# Mutating a nanobody against a DUF2187 protein

The target is a DUF2187 domain-containing protein, or possibly one domain of it. The site in question is made mostly of strands, with a few loop residues, and the binder is a 124-residue nanobody.

Target sequence: MLYKIGDVVKGKKFGPMDHDFSGEVEKVYENSIMIAIQDYDPSDQSGVNELNGRAIIRKDEAKMLKAVPRTAEDKEAEVEAEKEEAEKEAKKTTGKKATRARRSSKVRIEKPADKN

Starting nanobody: QVQLVESGGGLVQAGGSLRLSCAASRRSSSIWVMAWFRQAPGKEREFVAKIGIYLGSTTYGDSVKGRFTISRDNAEYLVYLQMDSLKPEDTAVYYCAASSQGTVGNDPDDFDYWGQGTQVTVSS

Folding the sequences together gives this model.
Amino acid sequence: MLYKIGDVVKGKKFGPMDHDFSGEVEKVYENSIMIAIQDYDPSDQSGVNELNGRAIIRKDEAKMLKAVPRTAEDKEAEVEAEKEEAEKEAKKTTGKKATRARRSSKVRIEKPADKN
Amino acid sequence: QVQLVESGGGLVQAGGSLRLSCAASRRSSSIWVMAWFRQAPGKEREFVAKIGIYLGSTTYGDSVKGRFTISRDNAEYLVYLQMDSLKPEDTAVYYCAASSQGTVGNDPDDFDYWGQGTQVTVSS
């Protein structure tokens, strides 16, 4: 799924967060997105402070709540990305002797300066 | 700038029902929570209900729990307050409010935008 800056997404609970949370996408990476945490259970306040108000979430573990408008170019890119993903899944299916290594389902913390 | 417009107020007999609506007419800021407050003459503004715009979580004031229902339209920025089993004590000006933060308390100071209010009068 293609995400854009400004999309509103839901993230699943992880480590410092005992509940699901949601926020606005601030940055899009290849396999993840960074969101500004806007809505969270009040009991998770210390977790939000530990994360400095930002979470990095894997795209395959995020849920779209509200999408910003897409242009025709955005829609074409989404179709092409979905086609590429289907081709990758077909290749994984045909090479099924080993279960693919499961990536962590938890949201990760990355400091912008350390990331780069 | 967000502008909030309430509608649906009026006069109703005790035991009756009313449905209030609130529409946000501008898109300059993200709205994460919409709420209803009310103020009777000579009293402080009282929290009635709030709803998270994206996740739909709801909170109610103790005096209205079980009688009032807050809901949202899937088209976002439109929120309703269904008021059932109305009592004379529910007579007040009802205000729509909104916050650009999703995690807020029930205090008027937690809300950034306010409507003009709509009068609800419940006669005995």

Numbering runs sequentially along each chain and follows no antibody scheme. All structures and binding outcomes here are computer predictions, not measurements. Each mutant is made from, and compared with, the best design so far, called the reference. The first reference is the starting nanobody, which the model cannot place on the target with confidence.

1. What does Leu55→Gln do in the nanobody's CDR2? Computed binding goes down. Glutamine replaces a branched hydrocarbon with a polar amide, but neither version docks reliably, so no particular contact can be blamed.

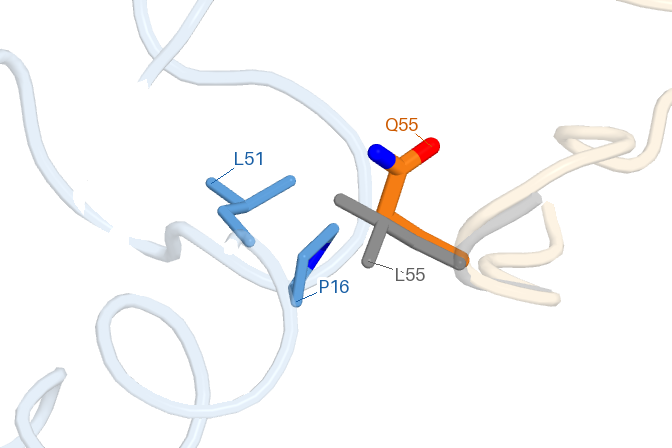
Leu55→Gln near target Pro16 and Leu51, with the old binder laid onto the new pose; in close-ups the old side chain is gray, the new one orange and target residues blue. These views use one predicted model apiece and draw its polar contacts as dashes; the description keeps to bonds found in a majority of the models.

2. How about an aromatic ring there, Leu55→Phe? This is predicted to be harmful. Phenylalanine keeps the position nonpolar while adding rigid bulk, and the placement remains uncertain.

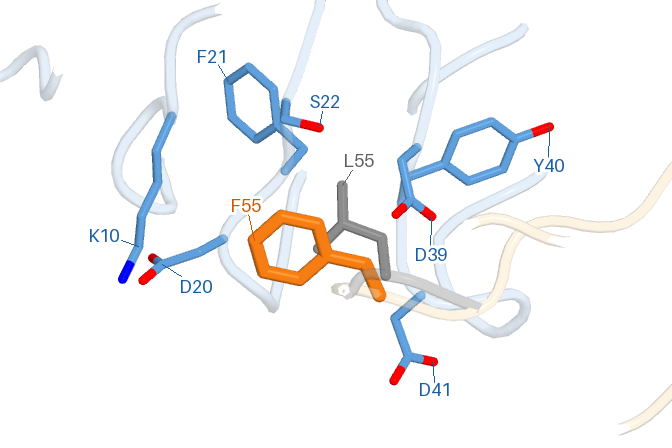
Leu55→Phe, with the old binder laid onto the new pose, near target Lys10, Asp20, Phe21, Ser22 and Asp39.

3. What happens with the isomer, Leu55→Ile? Predicted affinity falls. The branch merely moves closer to the backbone, and there is still no trustworthy interface to explain the difference.

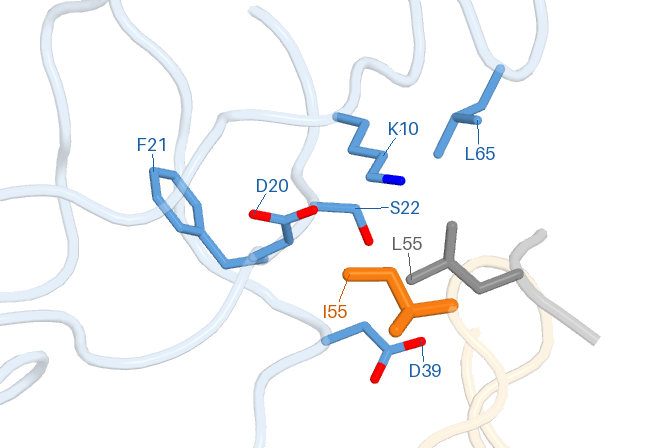
Leu55→Ile beside target Lys10, Asp20, Phe21, Ser22, Asp39 and Leu65.

4. Suppose we combine Trp32→Arg in CDR1 with Gly102→Asn and Thr103→Asp in CDR3? The mutant is inferior by the score. It gives up a large aromatic surface and a flexible glycine while adding two charges. With no settled pose, these effects cannot be separated.

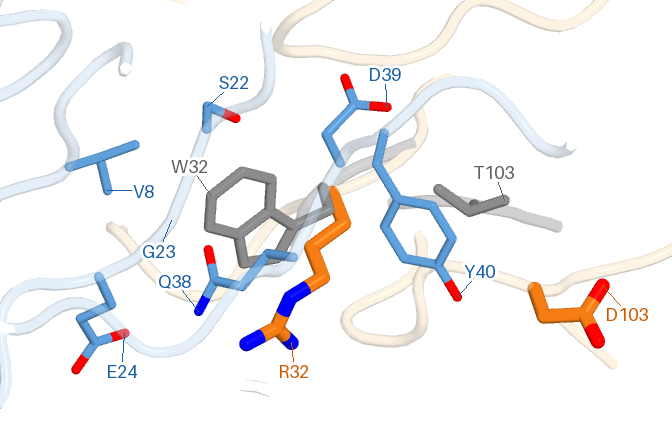
Trp32→Arg and Thr103→Asp with target Val8, Ser22, Glu24, Gln38, Asp39 and Tyr40.

5. What comes of trimming a side chain, Leu55→Ala? Predicted binding is reduced. Alanine removes possible clashes along with most of the packing surface, and the nanobody still finds no clear place to sit.

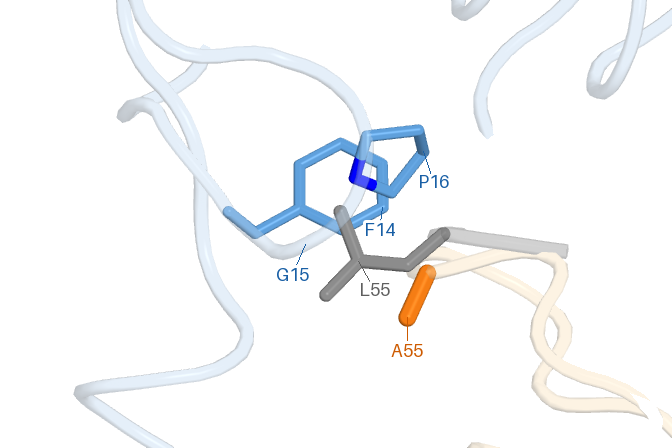
Leu55→Ala near target Phe14, Gly15 and Pro16, with the old binder laid onto the new pose.

6. And one position earlier in CDR2, Tyr54→Ile? Computed binding drops. The broad ring and its hydroxyl give way to a compact hydrocarbon, though the docking is too uncertain to say which loss matters.

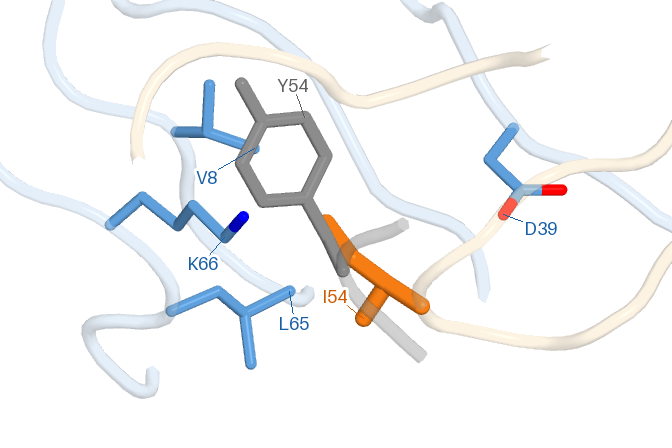
Tyr54→Ile beside target Val8, Asp39, Leu65 and Lys66.

7. How do Trp32→Phe, Tyr54→Val and Gly102→Asn fare together? The set is predicted to be harmful. Two large side chains shrink and CDR3 loses a glycine, again without a dependable pose. The starting nanobody remains the reference.

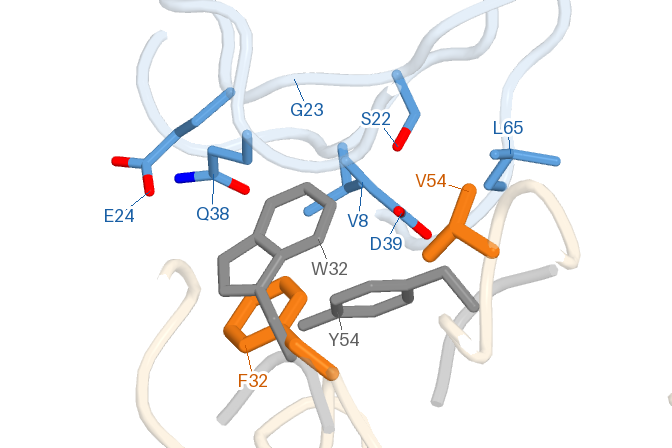
Trp32→Phe and Tyr54→Val with target Val8, Ser22, Glu24, Gln38, Asp39 and Leu65.

8. What about a sulfur-containing side chain, Leu55→Met? Predicted affinity rises, and this mutant becomes the reference. A defined pose appears, with Met55 lying against target Lys10, Asp20, Phe21, Ser22 and Asp39, and its backbone hydrogen-bonding to Asp39. Even polar residues offer carbon surfaces to pack against, and a long, flexible, nonpolar chain may follow them well. That reading fits the alternatives: leucine and isoleucine are branched, phenylalanine is bulky, alanine is short and glutamine is polar.

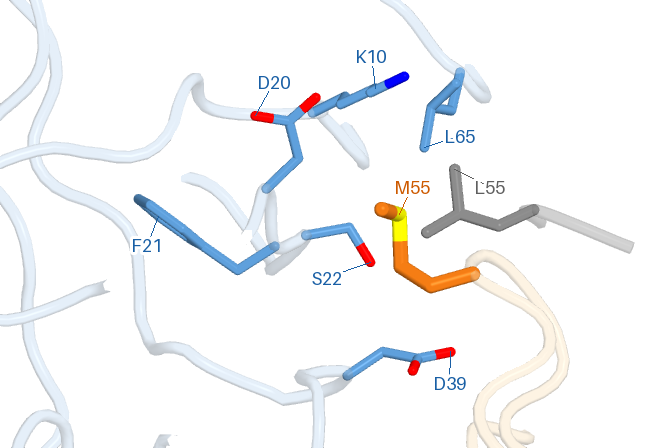
Leu55→Met among target Lys10, Asp20, Phe21, Ser22, Asp39 and Leu65.

9. With Met55 in place, what does Ser57→Leu do in CDR2? Predicted binding is reduced. The nanobody's Ser57 donates or accepts hydrogen bonds through its hydroxyl, and in the reference it bonds to the backbone of target Tyr40. Leucine has no such group and needs more room, either of which could explain why the pose becomes uncertain.

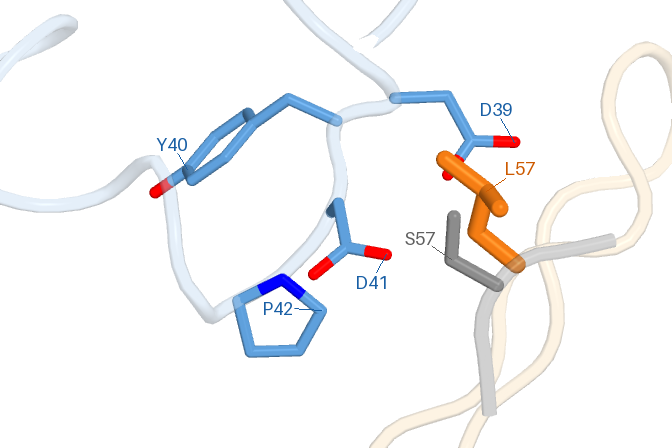
Ser57→Leu beside target Asp39, Tyr40, Asp41 and Pro42.

10. What follows from Ser29→Arg in CDR1 together with Tyr54→Leu and Ser57→Thr? Computed binding goes down sharply, and the model can no longer place the nanobody reliably. In the reference, Ser29 only grazes target Lys66, whereas Tyr54 rests on Val8 and Leu65 and Ser57 bonds to the Tyr40 backbone. Losing the ring is a plausible cause, but so is bringing arginine near a lysine, or crowding position 57.

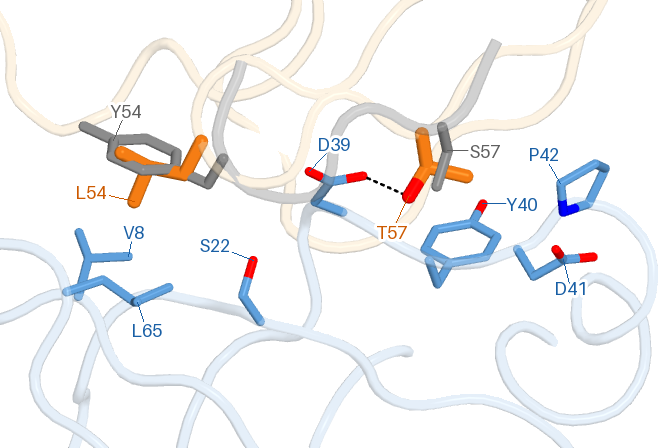
Tyr54→Leu and Ser57→Thr with target Val8, Asp39, Tyr40, Pro42 and Leu65.

11. How does CDR3 respond to Gly102→Leu alone? The mutation is predicted to be very harmful. Gly102 hydrogen-bonds through its backbone to target Gln38, and with leucine no convincing pose remains. Glycine can approach closely and adopt backbone angles that other residues resist, so the loop may depend on having no side chain here.

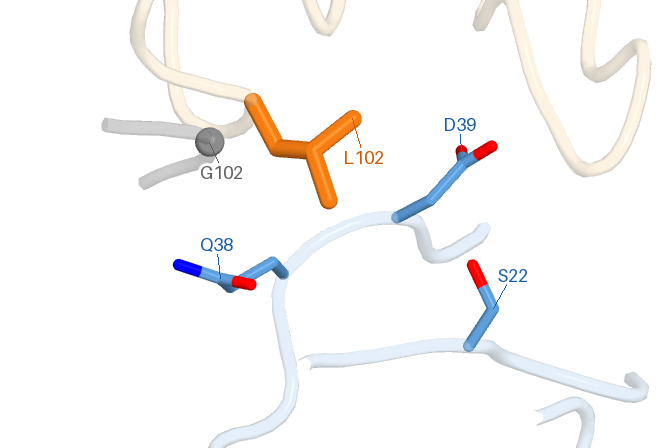
Gly102→Leu beside target Ser22, Gln38 and Asp39.

12. What if Arg27→Leu and Ser29→Thr in CDR1 accompany Tyr54→Trp? Predicted affinity falls. Positions 27 and 29 lose their faint contact with target Lys66. Trp54 keeps the packing on Val8 and Leu65 and the backbone bond to Asp39, and also reaches Lys66. The larger ring seems to fit, so the contacts do not readily explain the decline.

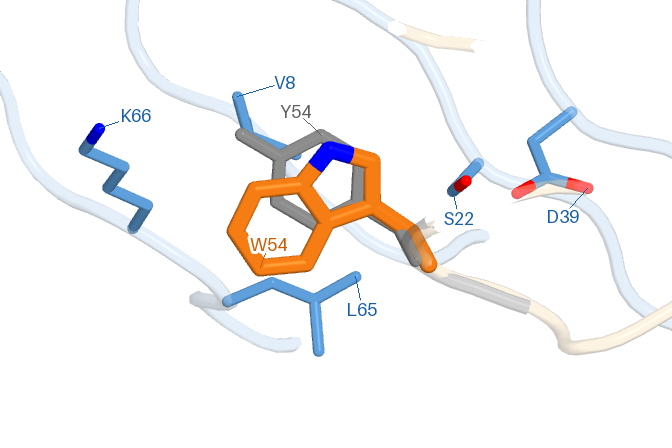
Tyr54→Trp with target Val8, Ser22, Asp39, Leu65 and Lys66.

13. Where do Ser28→Tyr, Ile53→Leu and Gly102→Glu, one in each CDR, take us? The mutant is far inferior by the score. In the reference, Ser28 brushes target Lys66, while the backbones of Ile53 and Gly102 bond to Asp39 and Gln38 respectively; the mutant has no reliable pose. Replacing Gly102 is a suspect, given the leucine result, but the other mutations may contribute.

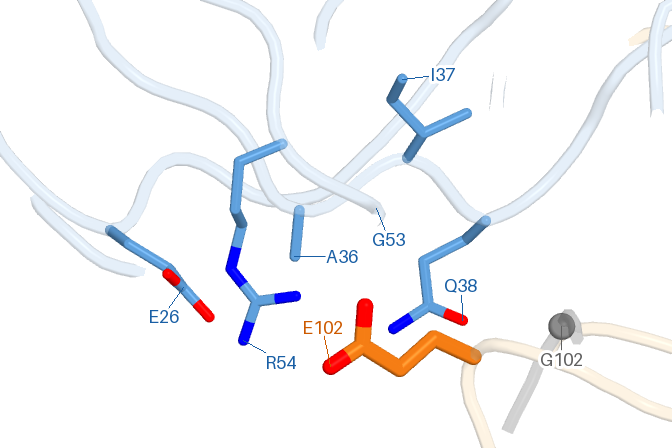
Gly102→Glu, laid onto the earlier design's pose, near target Glu26, Ala36, Ile37, Gln38 and Arg54.

14. What is the effect of adding a hydroxyl in CDR2, Gly52→Ser? Predicted binding is essentially unchanged, and the reference stays. Where glycine hardly meets target Asp39, serine hydrogen-bonds to it. However, the backbones of nanobody residues 53, 54 and 55 lose their bonds to that same aspartate, so one way of holding it appears to be traded for another.

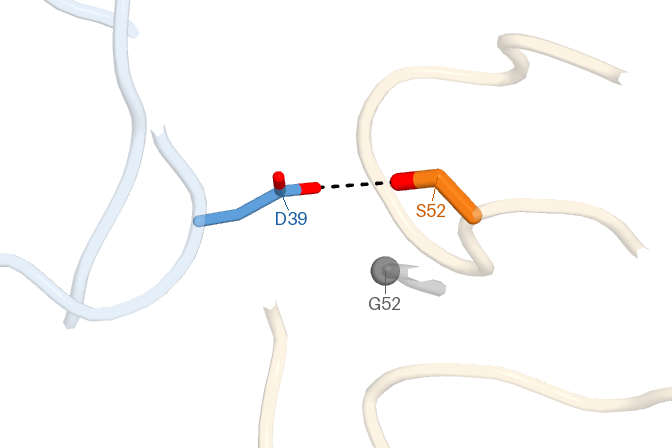
Gly52→Ser beside target Asp39.

15. And a positive charge in CDR1, Ser30→Arg? Computed binding goes up, and Arg30 joins Met55 in the reference. Serine has no lasting contact with the target. Arginine lies along target Val8, hydrogen-bonds to the Gly6 backbone and forms a salt bridge with Glu24. Its long stem and charged tip suit a hydrophobic patch next to an acid, which apparently outweighs the nanobody's Trp32 losing its packing on Ser22.

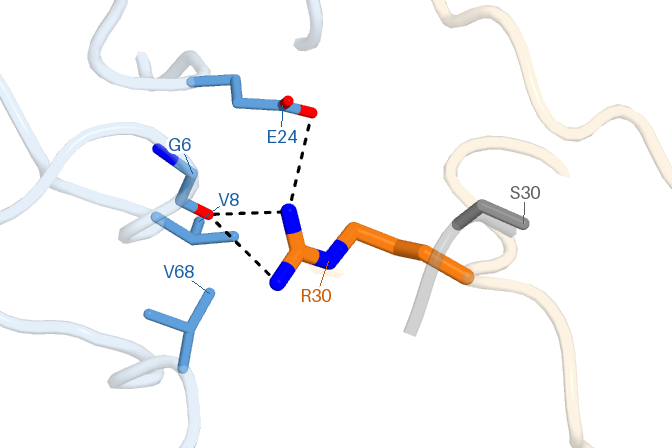
Ser30→Arg with target Gly6, Val8, Glu24 and Val68.

16. What results from Arg30→Val, Tyr54→His and Ser57→Arg together? Predicted binding is reduced. Val30 keeps none of arginine's contacts. His54 still rests on target Val8 and adds Lys66, but the backbone bonds from positions 53 to 55 to Asp39 disappear. Position 57, only lightly engaged in this reference, gains a salt bridge with Asp39 and a bond to the Asp20 backbone, while the nanobody's Thr103 bonds to the Tyr40 backbone. These gains evidently do not cover the losses, among which Arg30 is a likely, though unproven, contributor.

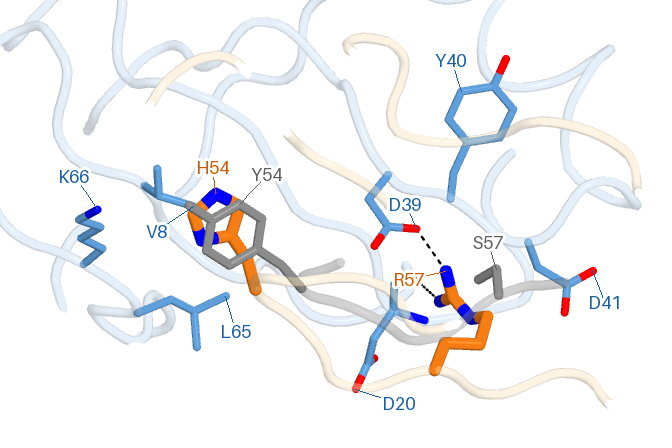
Tyr54→His and Ser57→Arg with target Val8, Asp20, Asp39, Tyr40 and Lys66.

17. How does Gly52→Ser behave alongside Gln101→Arg and Thr103→Val in CDR3? The combination is predicted to be helpful and becomes the reference. Ser52 again bonds to target Asp39 in place of the three CDR2 backbone groups. Arg101 has no stable contact, where glutamine just grazed Gln38. Val103, a nonpolar counterpart of threonine, extends the packing from Tyr40 to Pro42. Elsewhere, the nanobody's Arg30 now packs against Glu24 and its Tyr54 against Lys66. Since Ser52 alone was neutral earlier, Val103 is an appealing explanation, but no mutant isolates it.

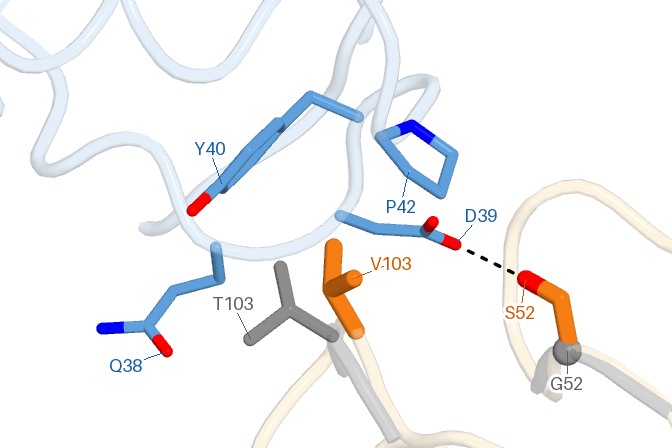
Thr103→Val and Gly52→Ser, with the old binder laid onto the new pose, near target Gln38, Asp39, Tyr40 and Pro42.

The best design overall carries Ser30→Arg, Gly52→Ser, Leu55→Met, Gln101→Arg and Thr103→Val. Its predicted binding is greatly improved over the start, although the modelled interface is only moderately confident.

Final nanobody: QVQLVESGGGLVQAGGSLRLSCAASRRSSRIWVMAWFRQAPGKEREFVAKISIYMGSTTYGDSVKGRFTISRDNAEYLVYLQMDSLKPEDTAVYYCAASSRGVVGNDPDDFDYWGQGTQVTVSS

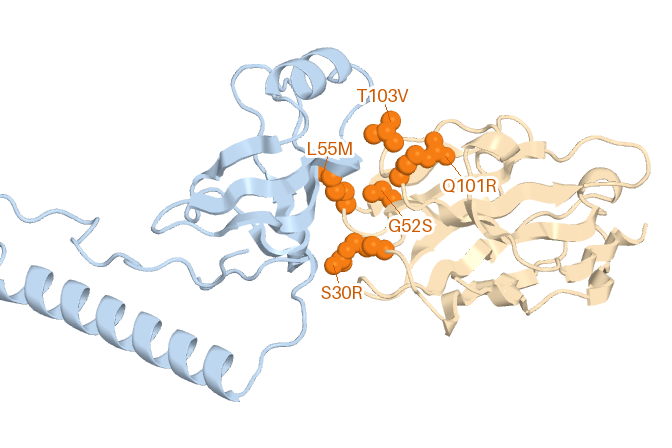
The final complex, with the target pale blue, the binder pale orange and side chains that differ from the start as orange spheres.

So what does this target want from a binder? The predictions most clearly favor two residues, each supported by a single mutation: flexible, nonpolar methionine at 55, across target Asp20, Phe21, Ser22 and Asp39, and long, positive arginine at 30, reaching Gly6, Val8 and Glu24.

Around them, the modelled interface uses aromatic side chains, with nanobody Trp32 on target Val8, Gly23, Glu24, Gln38 and Asp39, and nanobody Tyr54 on target Val8, Leu65 and Lys66. Target Asp39 takes a hydrogen-bond donor, either Ser52 or the CDR2 backbone. Small, nonpolar Val103 covers target Tyr40 and Pro42, and framework Glu76 forms a salt bridge with target Lys66.

The predictions argue against branched, aromatic, very short or polar residues at binder position 55, against leucine at 57, and against replacing Gly102. They also give no encouragement to shrinking Trp32 or Tyr54, although most of that evidence comes from combined mutations.